Scientist: How does a nanobody grip a row of strands where acidic and polar side chains mingle with a few greasy ones? That is the problem posed by this site on the bacterial cell shape determination protein CcmA.

The target sequence is MADMDTAGVIGRGLFIKGELHGEEDLIIEGRVEGEITLKKHLVIESTGIILADIQTENITIKGEMRGNMSATDKVAIHSEARVVGDIVAPRVVIEDGAKFKGHIEMRVKS

The starting nanobody is EVQLLESGGGLVQAGDSLRLSCAASGRTFSIKIMGWFRQAPGKEREFVAAIILFVGSPYYADSVKGRFTISRDNAKNTVYLQMNSLKPEDTAIYYCAARRRLGISRIRDLELYDYWGQGTQVTVSS

In silico complex, binder last:
């Protein structure tokens, strides 16, 4: 698990349009459009709405995600999530009930 | 703005190898995928190879699979195309291209690439 004491939080009332870059965990409860590049864990809470391309180590999706994802470790799509886009990651976990539309490539490190 | 500069082209014999390089400069943090397209005389520009810079995943046209290898050096903002077992039909101008958006479904679509180099000639004689 990531160090939650250093996690950023984009709260429910925030709407950010642009490029987000960070070296720590990020929790999104609000709306983000554009691009997100992190080094660690991105968590999209059930209230979160992301229209962005995402690059990071780990992505956990409980809310709405539209865009393409590239992860160095894992993408986890929870049962309440709605996801549209392509995913490239070593591991992808889709819980029962999740809605996903797109292409998934689970690449093995070569 | 992003500028792409190709190098490494030349004249070689069938069966030889060449390595192409493409150095990106400018707002390089904005690009997500780099790749190579080629255009032979009288033909349309066609996809050769691409790589997702963040994760290093490569993609190839069927005609070059097994002979060409794309790689990247993110510290240098450079991608390479190692071309082995060259054939006369590989003769073309090779263009480096880059795009700001992720996505693998249309990674071969030249219309989605935002930046282009001026090209480098590769000529393979029999």
């Amino acid at each position: 698990m990531a160090d939650m004491d250093t996690a950023g939080v984009i709260g429910r009332g925030l709407f950010i349009k642009g490029e987000l870059h960070g070296e720590e965990d990020l929790i999104i409860e609000g709306r983000v459009e554009g691009e997100i590049t992190l080094k660690k864990h991105l968590v999209i809470e059930s209230t979160g709405i992301i229209l962005a391309d995402i690059q990071t180590e780990n992505i956990t999706i409980k809310g709405e995600m539209r865009g393409n994802m590239s992860a160095t470790d894992k993408v986890a799509i929870h049962s309440e999530a709605r996801v549209v886009g392509d995913i490239v990651a070593p591991r992808v976990v889709i819980e029962d009930g999740a809605k996903f539309k797109g292409h998934i490539e689970m690449r093995v490190k070569s | 703005e992003v500028q792409l500069l190709e190098s490494g082209g030349g004249l070689v014999q069938a069966g030889d190898s060449l390595r192409l390089s493409c150095a990106a400069s400018g707002r390089t943090f904005s690009i997500k995928i780099m790749g190579w397209f080629r255009q032979a005389p009288g033909k349309e520009r066609e996809f050769v190879a691409a790589i997702i810079l963040f994760v290093g995943s490569p993609y190839y046209a069927d005609s070059v699979k097994g002979r060409f290898t794309i790689s990247r050096d993110n510290a240098k903002n450079t991608v390479y195309l190692q071309m082995n077992s060259l054939k006369p039909e590989d003769t073309a101008i090779y263009y480096c291209a880059a795009r700001r958006r992720l996505g693998i479904s249309r990674i071969r679509d030249l219309e989605l690439y935002d930046y282009w180099g001026q090209g480098t000639q590769v000529t393979v004689s029999s």

Colleague: Every structure and binding effect here is computed rather than measured, and may be mistaken. Numbering runs sequentially along each chain, with no antibody scheme. Each step alters the baseline, the best design so far.

Scientist: In the binder's CDR2, Tyr59 lies against the target's Glu105 and hydrogen-bonds to it. Is predicted binding better after Y59R, or not?

Colleague: No, it's worse. Arg59 forms a salt bridge with that glutamate, and binder Ser57 adds a hydrogen bond to it. Apparently charge pairing cannot replace the fit of the tyrosine ring.

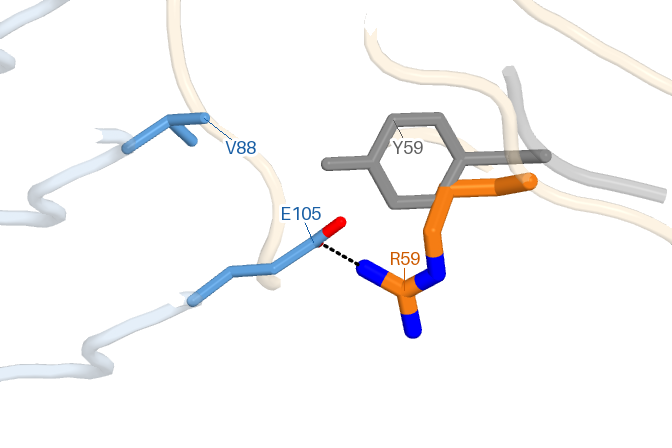
Y59R beside target Val88 and Glu105, with the old side chain gray, the new one orange and target residues blue. Each close-up shows one of several predicted models, with close polar atoms joined by dashes; some don't hold up in repeat predictions, and the text doesn't count them.

Scientist: Ser105 in CDR3 hydrogen-bonds to target Asp86 through backbone and side chain. Following S105G, with Y59H at that same tyrosine, how does the binder compare with the baseline?

Colleague: It is predicted to bind far worse, and has no reliable pose. Both swaps remove a hydroxyl that bonds to the target, but their effects can't be separated.

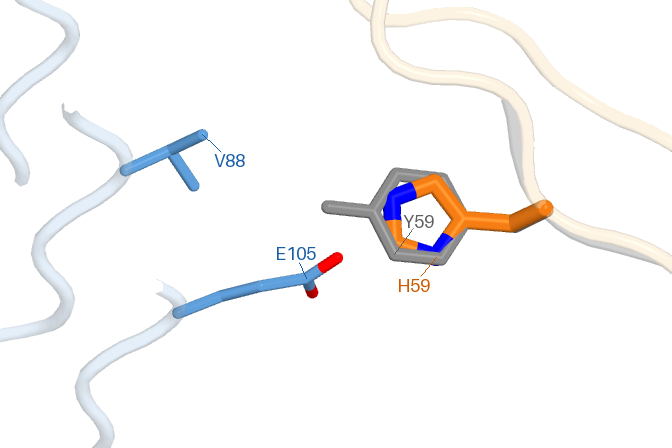
Y59H, laid onto the earlier design's pose, near target Val88 and Glu105.

Scientist: Leu102 in CDR3 touches target Asp53, Gln55, Asn68, Met69 and Ser70, with backbone hydrogen bonds to Asp53 and Asn68. What would you expect L102K to do to binding, if anything?

Colleague: Probably weaken it greatly. No convincing pose emerges. Despite the acid nearby, this spot seems to need leucine's branched, nonpolar shape.

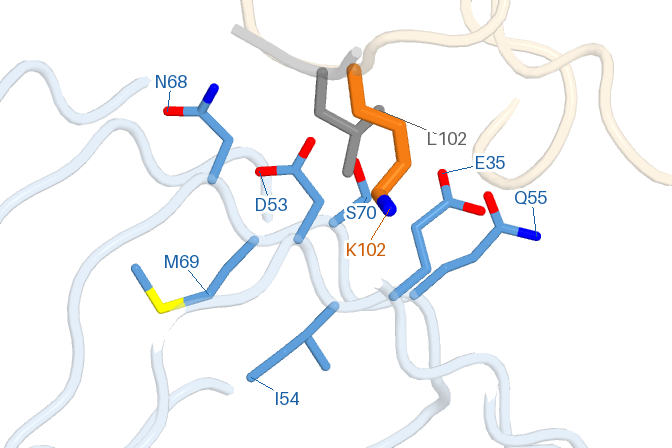
L102K among target Asp53, Gln55, Asn68, Met69 and Ser70.

Scientist: Ser30 in CDR1 grazes target Glu35. Ile104 in CDR3 rests on target Asp86, Val88 and His103, with a backbone hydrogen bond to Asp86. Does S30T with I104L improve predicted binding?

Colleague: No, it worsens it. Thr30 has no lasting contact, Leu104 loses His103 and the backbone bond, and binder Leu102 and Ser105 lose contacts too. Moving the side chain's branch may unsettle the loop, though S30T could contribute.

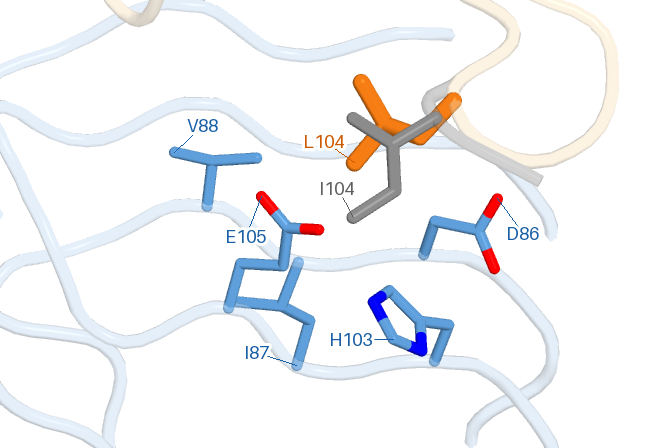
I104L near target Asp86, Val88 and His103.

Scientist: Phe29 in CDR1 brushes target Glu19 and His21, while Ser57 in CDR2 just reaches target Val88 and Arg107. How does a binder with F29R and S57V compare?

Colleague: Its modelled binding is better, so it becomes the baseline. Arg29 settles against His21 and Val57 against Val88 and Arg107. Binder Val55 also gains target Ala71, while Leu102 lets go of target Ser70. Valine plausibly suits the hydrocarbon parts of its new neighbours, but either swap could be responsible.

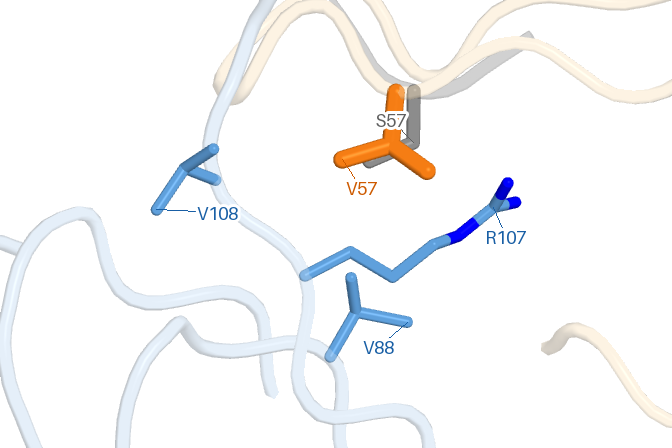
S57V beside target Val88, Arg107 and Val108.

Scientist: In CDR2, Ile52 contacts target Val88 and Gly56 skims target Lys109. In CDR3, Gly103 skims target Asn68 and Asp86. What should I expect from I52S, G56D and G103S together?

Colleague: Probably much weaker binding, with no dependable pose. Lost nonpolar contact or lost glycine flexibility might be the cause.

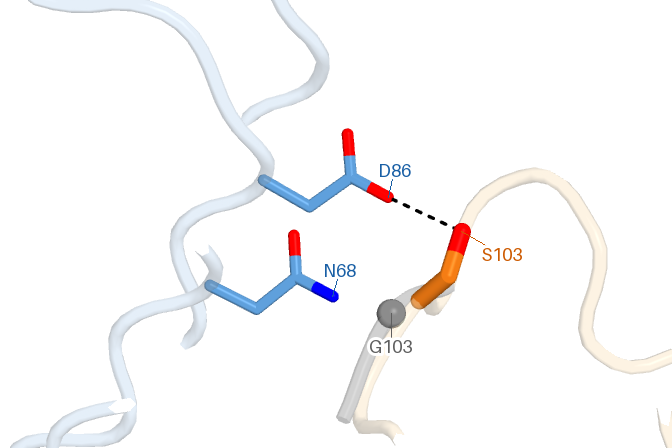
G103S near target Asn68 and Asp86.

Scientist: Back to binder Ser105 and its hydrogen bonds to target Asp86. Is binding better after S105M?

Colleague: Not better. The prediction is about unchanged, so the baseline stays. Met105 leans on target His103, while the serine's bonds and binder Ile104's backbone bond to Asp86 disappear. New packing may offset those losses.

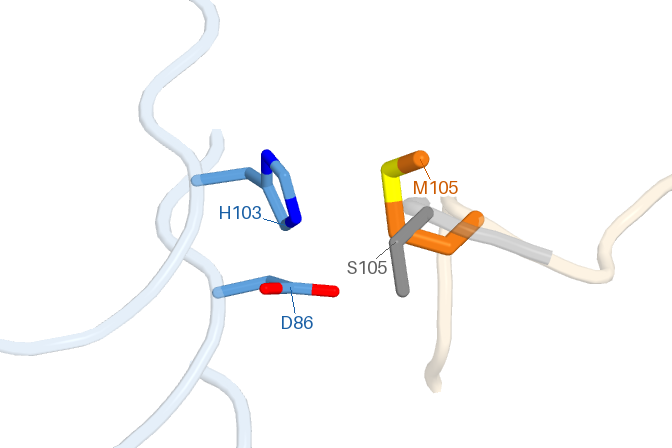
S105M beside target Asp86 and His103.

Scientist: Phe54 in CDR2 covers target Gln55, Thr56 and Thr72. Following F54V, how does the binder compare with the baseline?

Colleague: It is expected to bind far worse, and can't be placed with confidence. Valine is probably too short to span the surface the ring covers.

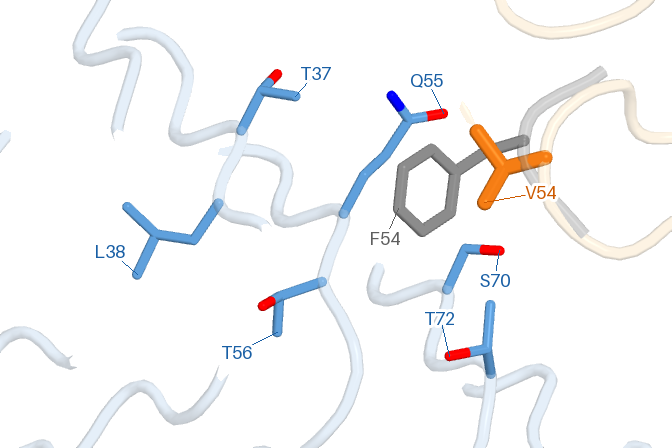
F54V near target Thr37, Gln55, Thr56 and Thr72.

Scientist: Arg99 in CDR3 makes no consistent contact with the target. What would R99L do to binding, if anything?

Colleague: The predictions say strengthen it, and the swap joins the baseline. Leu99 makes no consistent contact either. Binder Leu102 regains target Ser70, and Ile104 gains target Ile87 but loses His103, Glu105 and its backbone bond to Asp86. An indirect effect on loop shape is possible, though the contacts don't clearly explain the gain.

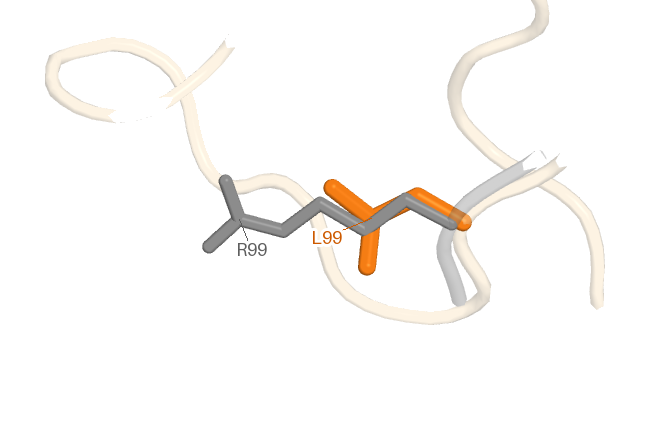
R99L, with no target residue close enough to draw.

Scientist: Pro58 in CDR2 has a backbone hydrogen bond to target Arg107, and binder Leu102 still holds target Asp53, Asn68, Met69 and Ser70. Is computed binding better after P58H with L102V?

Colleague: No, it's far worse. His58 keeps the backbone bond, but Val102 loses its own and only grazes target Asn68, Ser70 and Asp86. The shortened leucine is the likelier cause, given L102K, although this step doesn't isolate it.

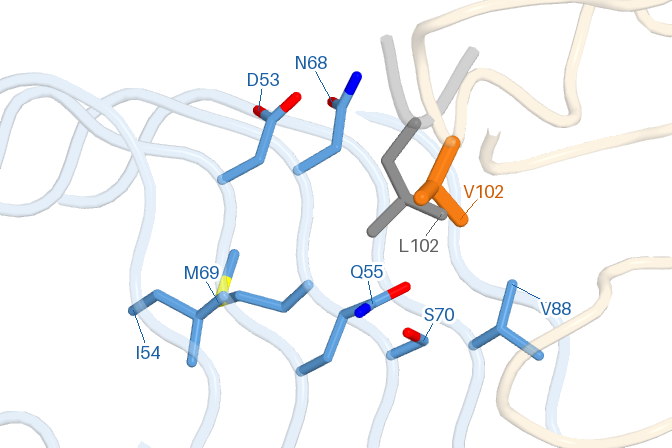
L102V among target Asp53, Asn68, Met69 and Ser70.

Scientist: Binder Phe54 now covers target Thr37, Gln55, Thr56 and Thr72. Tyr59 bonds to target Glu105, and Ser105 to target Asp86. Where do F54L, Y59N and S105R leave the binder?

Colleague: Far below the baseline in predicted binding. Leu54 keeps much of the ring's patch, and Arg105 forms a salt bridge with Asp86 and touches target His103, but Asn59 loses its hold. Giving up both aromatic rings may be the cost, though no swap is tested alone.

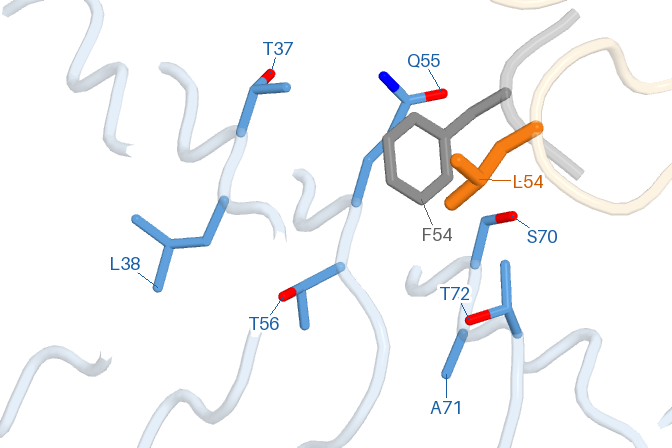
F54L near target Gln55, Thr56, Ser70 and Thr72.

Scientist: In CDR1, Arg29 now only brushes target His21, while Lys32 pairs with target Glu35 and lies along Gln55. Val55 in CDR2 contacts target Ser70, Ala71 and Thr72. What would you expect of R29S, K32N and V55N?

Colleague: Probably a large loss of binding. Ser29 has no stable contact, Asn32 hydrogen-bonds to Gln55, and Asn55 to Ser70. Those bonds seem a poor trade for the combined packing and salt bridge.

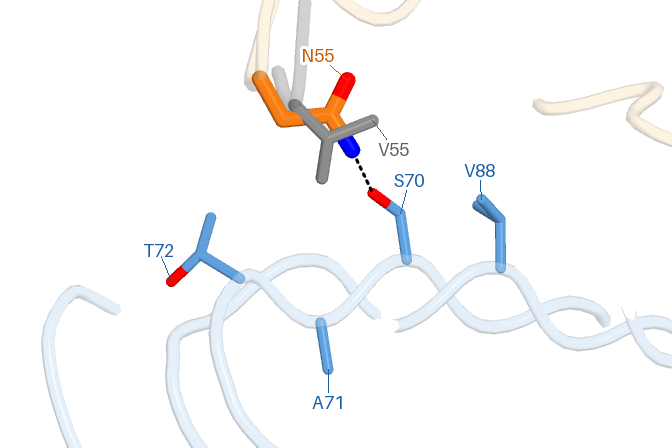
V55N beside target Ser70, Ala71 and Thr72.

Scientist: Take that Lys32 again, with its salt bridge, and Leu110 in CDR3, which has no regular target contact. Is binding better after K32S and L110P, or not?

Colleague: It is predicted to be about the same, so neither is kept. Ser32 hydrogen-bonds to target Gln55, and Pro110 stays out of contact. Binder Arg100 now forms salt bridges with target Glu19 and Glu35, perhaps standing in for the lysine.

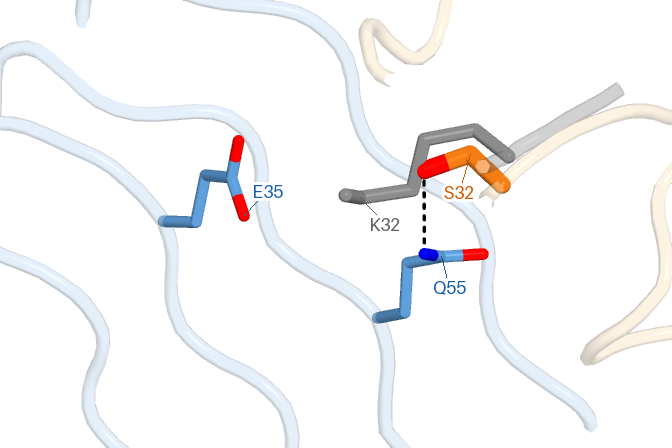
K32S near target Glu35 and Gln55.

Scientist: Within CDR3, Gly103 grazes target Asn68, Ser105 hydrogen-bonds to target Asp86, and Asp114 has no persistent contact. Following G103L, S105R and D114N, how does the binder compare?

Colleague: It is modelled to bind better, and all three enter the baseline. Arg105 forms a salt bridge with Asp86 and lies against it and target His103. Leu103 still only grazes Asn68, and Asn114 remains uninvolved. An arginine reaching an acid is the visible explanation, but it also appears in the much poorer design with F54L and Y59N, and its share here is unknown.

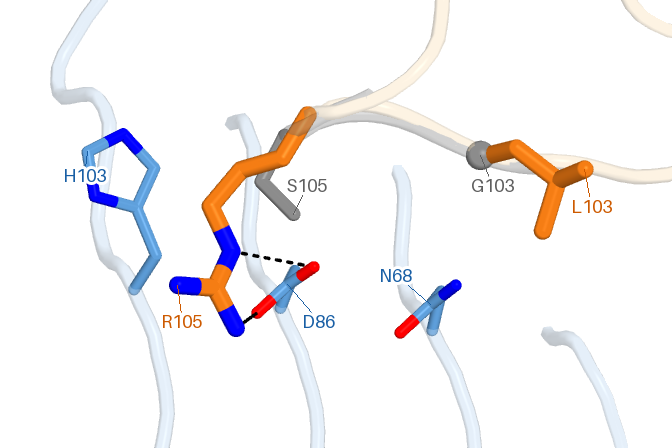
S105R and G103L near target Asn68, Asp86 and His103.

Scientist: Binder Ile104 now sits on target Asp86, Ile87 and Val88. What would you expect I104R to do to binding strength?

Colleague: Probably weaken it. Arg104 keeps Val88 and gains a salt bridge with target Glu105, but leaves Asp86 and Ile87. Together with the I104L step, that suggests this patch prefers isoleucine's particular shape.

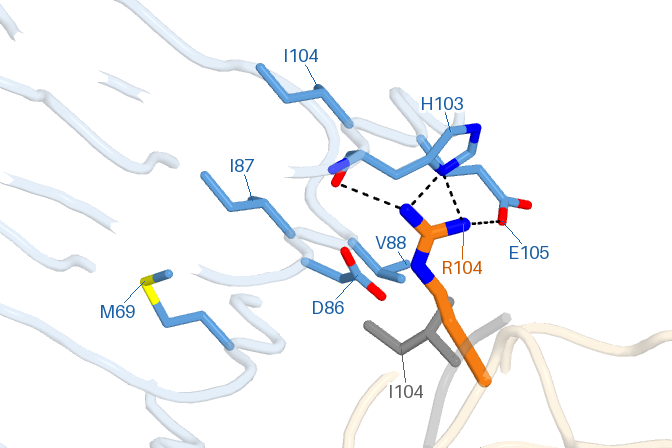
I104R among target Asp86, Ile87, Val88 and Glu105.

Scientist: Ile52 in CDR2 now makes only glancing contact with target Ser70 and Val88. Is predicted binding better after I52V?

Colleague: No, it's worse. Val52 brushes only Ser70, while binder Val55 picks up Val88. Isoleucine's extra carbon may fill space or support the loop, but such light contacts explain little.

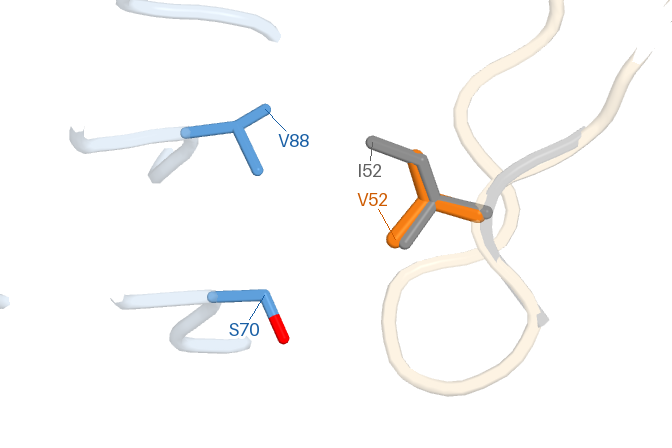
I52V near target Ser70 and Val88.

Scientist: Which design comes out best overall?

Colleague: The one carrying F29R, S57V, R99L, G103L, S105R and D114N. It is predicted to bind far better than the start, with a confidently modelled interface.

Its sequence is EVQLLESGGGLVQAGDSLRLSCAASGRTRSIKIMGWFRQAPGKEREFVAAIILFVGVPYYADSVKGRFTISRDNAKNTVYLQMNSLKPEDTAIYYCAALRRLLIRRIRDLELYNYWGQGTQVTVSS

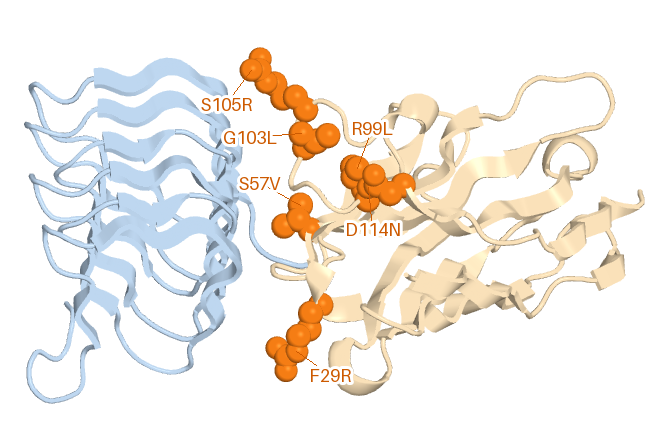
The whole final complex, with the target pale blue, the binder pale orange and side chains that differ from the start as orange spheres.

Scientist: So what does this target want from a binder?

Colleague: In CDR2, the predictions favor aromatic rings: Phe54 over the target's Gln55 and nearby threonines, and Tyr59 against target Glu105. Around them they favor branched nonpolar residues, Ile52, Val55 and Val57, though the evidence for the valines comes from combined swaps. Pro58 adds a backbone bond to target Arg107.

In CDR3, they favor Leu102, with its backbone bonds to target Asp53 and Asn68, and Ile104 on target Ile87 and Val88. Binder position 105 is more tolerant, and the best design puts arginine there against target Asp86. Other positive residues meet acids too: Arg101 pairs with target Asp53, and the apparently replaceable Lys32 with target Glu35. Framework Arg72 sits near target Lys109, a possible repulsion that no step explores.

The predictions argue against shrinking the aromatic and branched side chains, or trading them for polar or charged ones. At binder positions 59 and 104, even a new salt bridge leaves expected binding weaker.